# Designing a Minibinder Against a Transcriptional Repressor

The binder covers a mostly helical surface on its target, a transcriptional repressor. A nonpolar patch lies at the center, with basic side chains along one edge and an acidic loop along another. The binder, 74 residues long, meets this surface with its first and third helices.

Target sequence: MDEKLYLKKLALREIKPTAIRLLILKTMMQHKEAFSLLDLENDLDTVDKSTIYRTITLFLTHHLIHAIDDGSGSLKYAVCSNDCNCEVDDLHTHFYCEKCHRTFCLKSIHIPMVTLPQGFTVNSVNYVLKGLCADCAGRHSLK

Starting binder: SPYTAAELAQAQVQAEFLLENDPRLSEAARRFLARFLEAARRGREISSEEIREVQRLAARHEREALEEEEEEQN

On the target, Ala19, Ile20, Leu22 and Leu23 form the patch, Lys16 and Arg21 supply positive charge, and Asp43 leads into the loop carrying Asp45 and Thr46. All structures and binding effects here are computed, and would need confirming by experiment. Each candidate is one mutation away from the current lead, which is initially the starting binder.

## 1. Glu7 to Asp

Changing Glu7 to Asp in the binder's first helix lowers predicted affinity. The glutamate rests against the target's Asp45, whereas the mutant cannot be placed reliably. Aspartate keeps the charge but is shorter and less suited to helices, and either difference might matter.

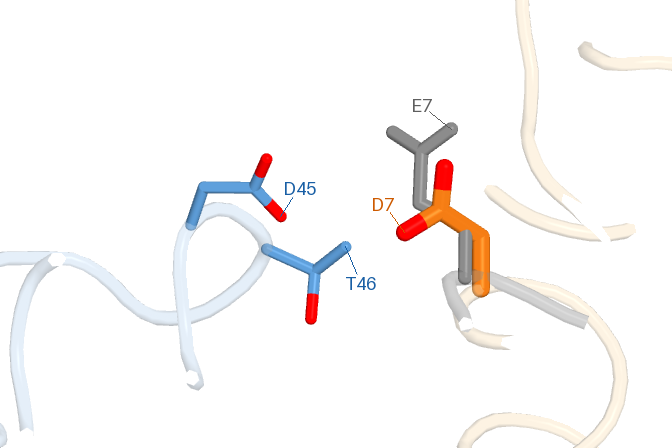
Binder Glu7 to Asp near target Asp45 and Thr46, with the old side chain in gray, the new one in orange and target residues in blue. Dashes in these pictures mark polar contacts in a single prediction; the text follows the consensus of the predictions, so the two can differ.

## 2. Leu66 to Val

Replacing Leu66 with Val in the third helix leaves predicted binding about the same. Leucine grazes the target's Arg21 and Arg54, and valine only Arg21. Binder Glu62 also stops nestling against Arg21. These contacts seem peripheral, and the current lead keeps leucine.

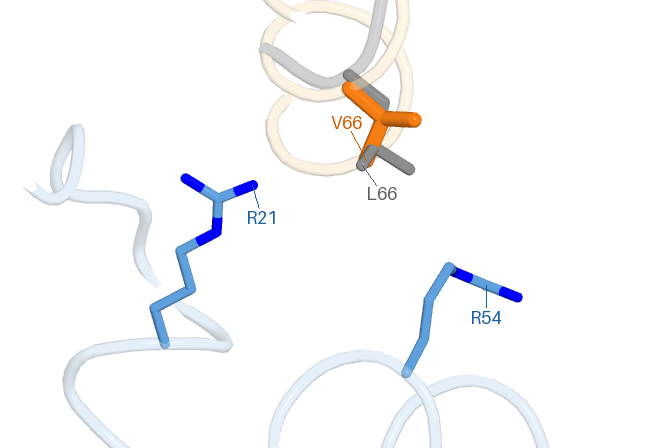
Binder Leu66 to Val, with target Arg21 and Arg54.

## 3. Leu18 to Ile

With Leu18 mutated to Ile in the first helix, predicted binding is weaker. Leucine sits against the target's Ala19, and the mutant has no dependable binding position. Isoleucine is equally large but branches nearer the backbone, so shape may count here as well as hydrophobicity.

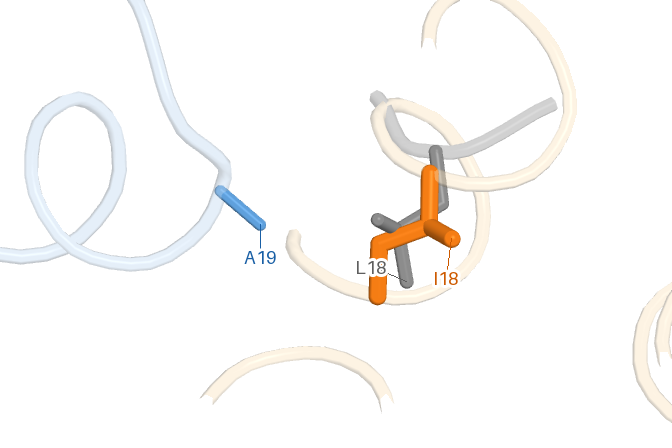
Binder Leu18 to Ile beside target Ala19.

## 4. Glu62 to Gln

Mutating Glu62 to Gln in the third helix is expected to hurt binding. The glutamate hydrogen-bonds to the target's Thr18, lies against Ile20 and Arg21, and forms a salt bridge with that arginine. The mutant's placement is uncertain. Glutamine has nearly the same shape but is neutral, which suggests that the charge matters.

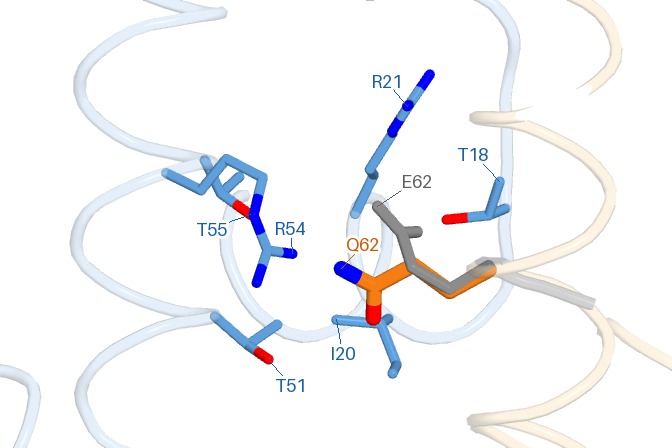
Binder Glu62 to Gln, overlaid on the earlier design's pose, with target Thr18, Ile20, Arg21 and Arg54.

## 5. Gln10 to Phe

For Gln10 to Phe in the first helix, the predicted effect is negative. Glutamine touches the target's Leu23 and Leu44 and hydrogen-bonds to Thr46 and the backbones of Asp43 and Asp45. No convincing complex emerges with phenylalanine, whose ring cannot make these bonds and may fit poorly against the loop.

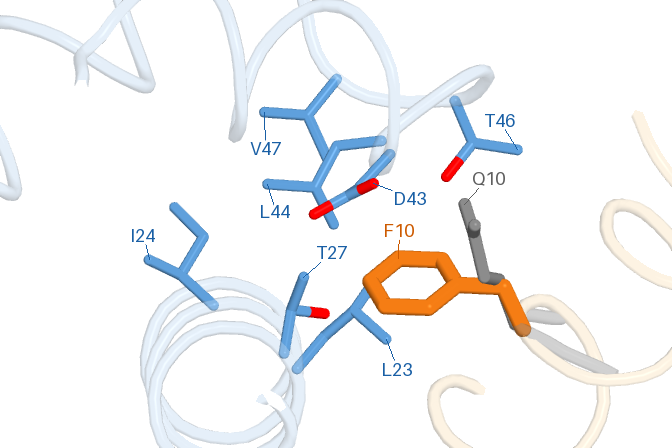
Binder Gln10 to Phe, overlaid on the earlier design's pose, with target Leu23, Asp43, Leu44 and Thr46.

## 6. Glu68 to Ile

The mutation of Glu68 to Ile in the third helix is predicted to impair binding. Glutamate forms a salt bridge with the target's Lys16, while the mutant's orientation is unresolved. A hydrocarbon side chain cannot pair with lysine, a likely reason for the loss.

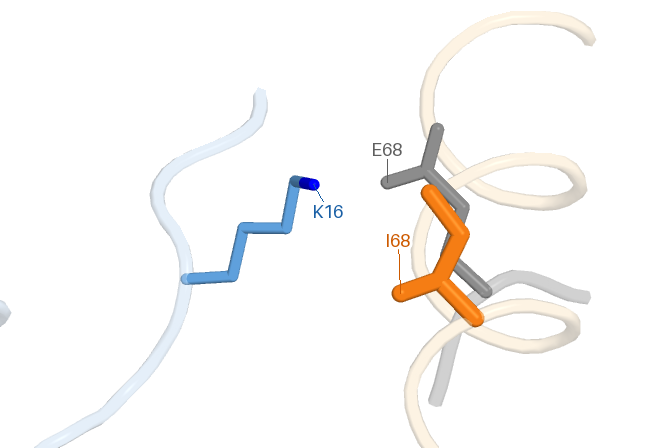
Binder Glu68 to Ile near target Lys16.

## 7. Ile51 to Val

Predicted affinity is lower when Ile51, in the third helix, becomes Val. Isoleucine has no persistent contact with the target, yet the mutant lacks a well-defined placement. The contacts do not explain this, although removing a methyl group might disturb the binder's own packing.

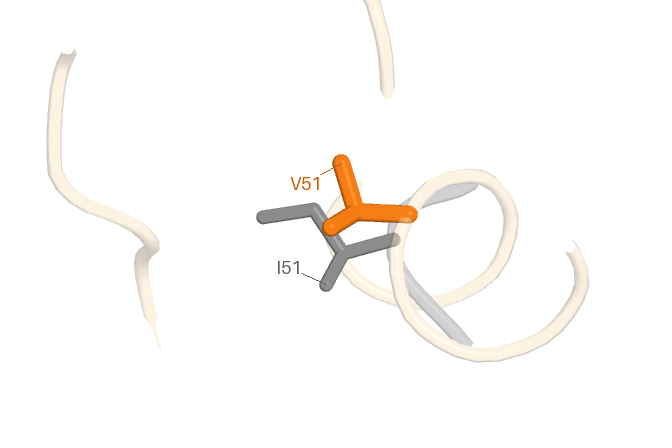
Binder Ile51 to Val, with no target residue close enough to draw.

## 8. Ala65 to Leu

Exchanging Ala65 for Leu in the third helix weakens predicted binding. Alanine lightly brushes the target's Lys16, Thr18 and Arg21, and with leucine the complex cannot be modelled with confidence. A branched, nonpolar side chain may be a poor match for such polar neighbors. The starting binder remains the current lead.

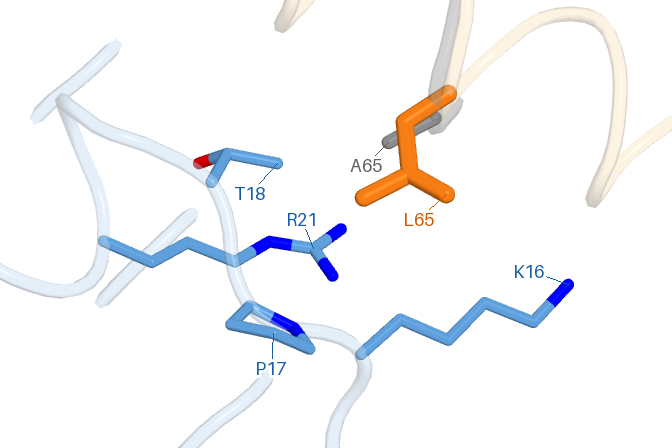
Binder Ala65 to Leu, with target Lys16, Pro17, Thr18 and Arg21.

## 9. Gln14 to Tyr

With Gln14 mutated to Tyr in the first helix, predicted affinity is much higher. Glutamine contacts the target's Ala19 and Leu23, and tyrosine keeps both while also reaching Ile20. The broad ring probably covers the nonpolar patch more fully, outweighing the loss of binder Gln10's hydrogen bond to the target's Asp45 backbone. This candidate becomes the current lead, so Tyr14 carries forward.

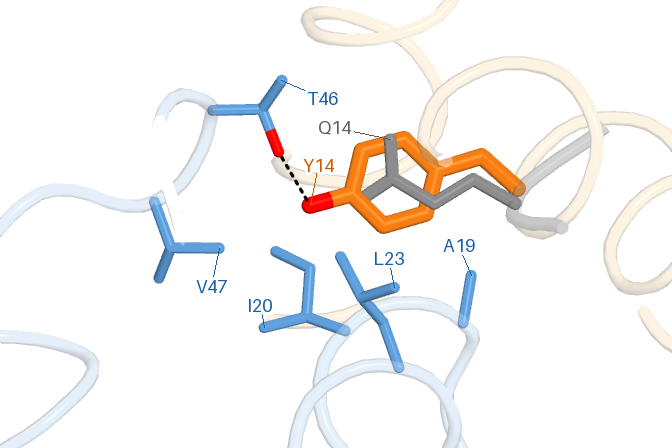
Binder Gln14 to Tyr, with target Ala19, Ile20, Leu23, Thr46 and Val47.

## 10. Gln10 to Arg

Substituting Arg for Gln10 makes predicted binding much weaker. In the current lead, glutamine touches the target's Leu23 and Thr46 and hydrogen-bonds to Thr46 and the Asp43 backbone. Arginine keeps the Leu23 contact and gains a salt bridge with Asp45, but makes neither hydrogen bond.

Elsewhere, binder Phe17 parts from target Leu7, and binder Leu66 from target Arg54. The new charge pair apparently cannot replace glutamine's close fit to the loop.

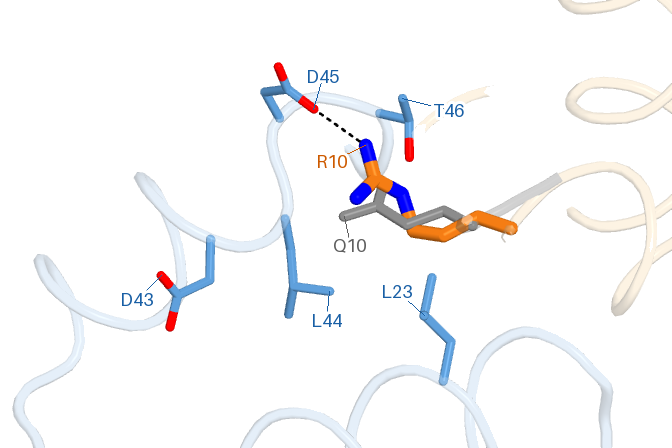
Binder Gln10 to Arg, with target Leu23, Asp43, Asp45 and Thr46.

## 11. Glu16 to Met

Glu16 to Met, in the first helix, has a strongly negative predicted effect. Glutamate sits near the target's like-charged Glu3, which methionine only skims. Removing that repulsion would ordinarily be favorable, but binder Gln10 loses its bond to the target's Asp43 backbone, and binder Phe17 loses contact with target Leu22. The mutation may shift how the helix sits, though the local contacts do not show why.

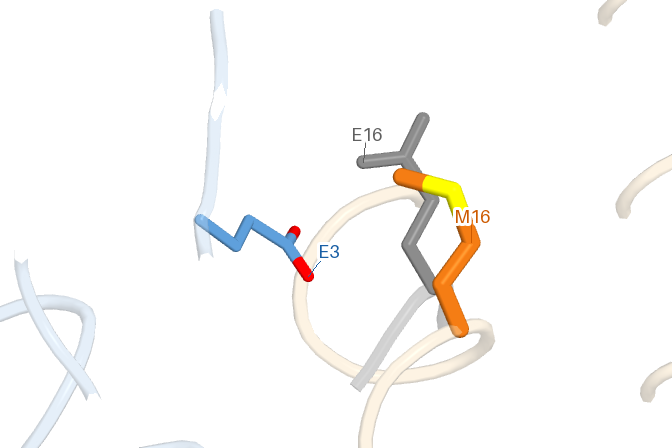
Binder Glu16 to Met near target Glu3.

## 12. Gln10 to Tyr

Changing Gln10 to Tyr is predicted to impair binding severely. Tyrosine retains the contact with the target's Leu23 and a hydrogen bond to the Asp43 backbone, and adds a contact with Leu44. However, it neither touches nor bonds to Thr46 as glutamine does. Together with the Phe and Arg candidates, this suggests that the site suits a compact amide that can engage several loop groups at once.

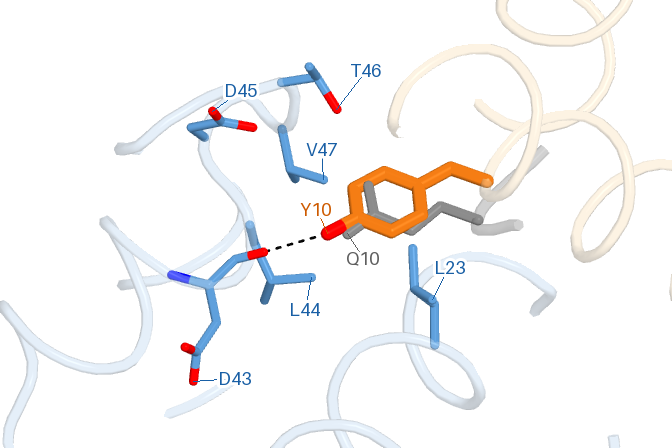
Binder Gln10 to Tyr, with target Leu23, Asp43, Leu44 and Thr46.

## 13. Glu72 to Lys

Mutating Glu72 to Lys at the end of the third helix gives lower predicted affinity. The glutamate forms a salt bridge with the target's Lys16, whereas lysine finds no lasting partner. Binder Glu69 also loses contact with Lys16, and binder Gln10 its bond to the target's Asp43 backbone. Reversing the charge plausibly turns an attraction into a repulsion.

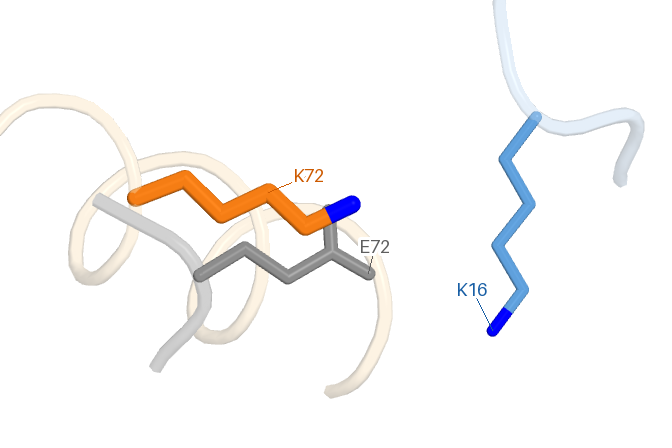
Binder Glu72 to Lys near target Lys16.

## 14. Glu69 to Phe

Replacing Glu69 with Phe in the third helix is expected to hurt binding considerably. Glutamate lies against the target's Lys16 and forms a salt bridge with Arg21, while phenylalanine instead contacts target Leu58 and Thr61.

Binder Glu70 gains a salt bridge with target Arg54, but binder Glu7 loses contact with target Thr46, and binder Gln10 loses its bonds to both Asp43 and Thr46. Such distant changes suggest that the binder shifts once this charge pair is gone.

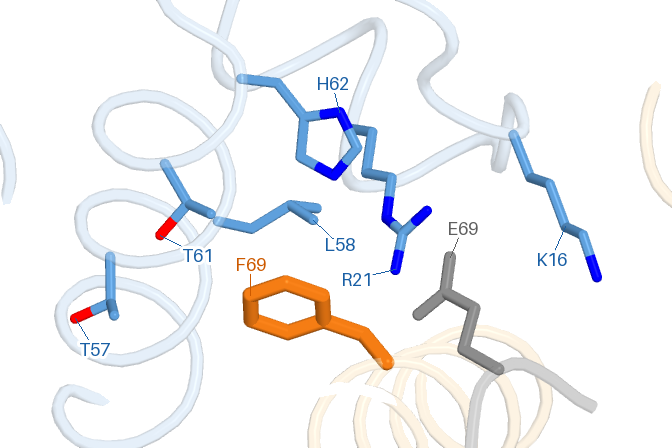
Binder Glu69 to Phe, with target Lys16, Arg21, Leu58 and Thr61.

## 15. His61 to Asn

Predicted binding is stronger when His61, in the third helix, becomes Asn. Both side chains rest against the target's Thr18, but asparagine adds a hydrogen bond to the backbone of Ala19. Its small amide seems well placed to satisfy a backbone group near the start of that target helix. This candidate, carrying Tyr14 and Asn61, is now the current lead.

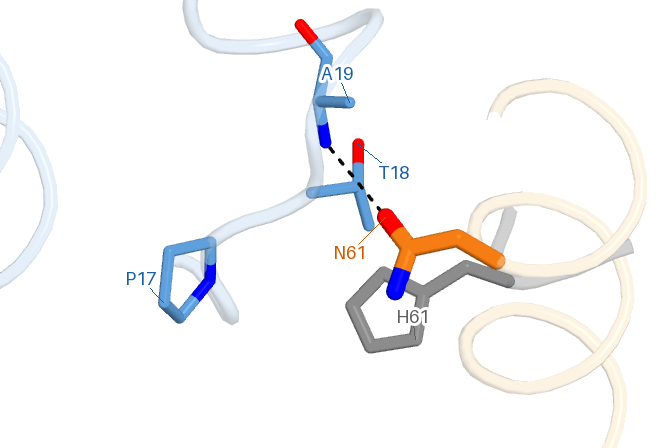
Binder His61 to Asn, with target Pro17, Thr18 and Ala19.

## 16. Ala65 to Glu

Ala65 to Glu leaves predicted affinity essentially unchanged. Alanine only brushes the target's Lys16, Thr18 and Arg21, whereas glutamate makes firmer contact with Lys16 and Thr18. Meanwhile, binder Glu68 loses its salt bridge to Lys16, binder Glu62 its close packing with Arg21, and binder Gln10 its hydrogen bond to target Thr46.

Gains and losses appear to cancel, and alanine stays. Since glutamate is tolerated, size alone probably does not explain the leucine result at this position.

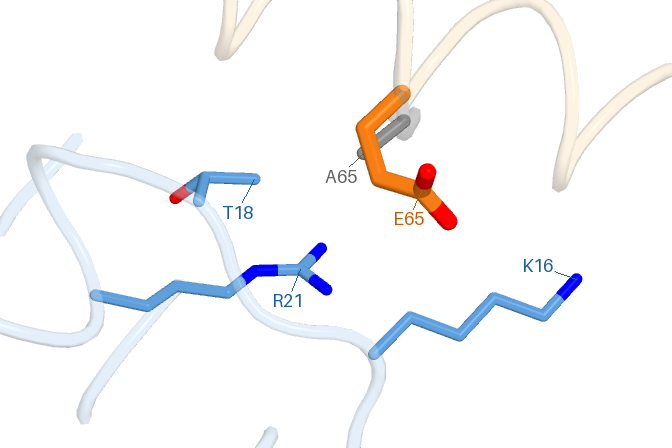
Binder Ala65 to Glu, with target Lys16, Thr18 and Arg21.

## What this target wants from a binder

The best design overall is candidate 15, which combines Gln14 to Tyr with His61 to Asn. Its interface is modelled with confidence, and its predicted binding is much stronger than that of the starting binder.

Final binder: SPYTAAELAQAQVYAEFLLENDPRLSEAARRFLARFLEAARRGREISSEEIREVQRLAARNEREALEEEEEEQN

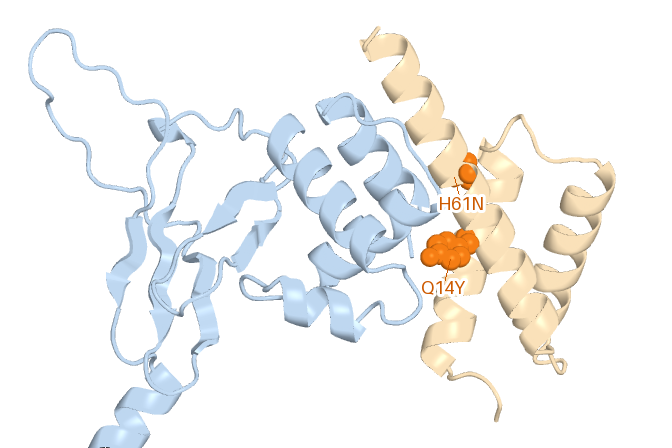
The final complex, with the target in pale blue, the binder in pale orange and the mutated side chains, Tyr14 and Asn61, as orange spheres.

At the center, the predictions favor broad coverage of the target's Ala19, Ile20 and Leu23 by an aromatic ring at binder position 14, with Leu18 alongside. Binder Val13 and Phe17 also contact the nonpolar surface, Phe17 extensively, although neither is tested by mutation.

Around that patch, they favor compact amides. Binder Gln10 hydrogen-bonds to the target's Thr46 and Asp43 backbone, and binder Asn61 to the Ala19 backbone. Along the basic edge they favor acids, with binder Glu62 and Glu69 pairing with target Arg21, and binder Glu68 and Glu72 with target Lys16.

The predictions argue against removing or reversing those charges, putting a ring or arginine at binder position 10, or placing leucine at 65. Glutamate at 65 and valine at 66 are tolerated without predicted gain. Mild-looking changes also call for caution, since Glu7 to Asp, Glu16 to Met, Leu18 to Ile and Ile51 to Val are all expected to hurt binding.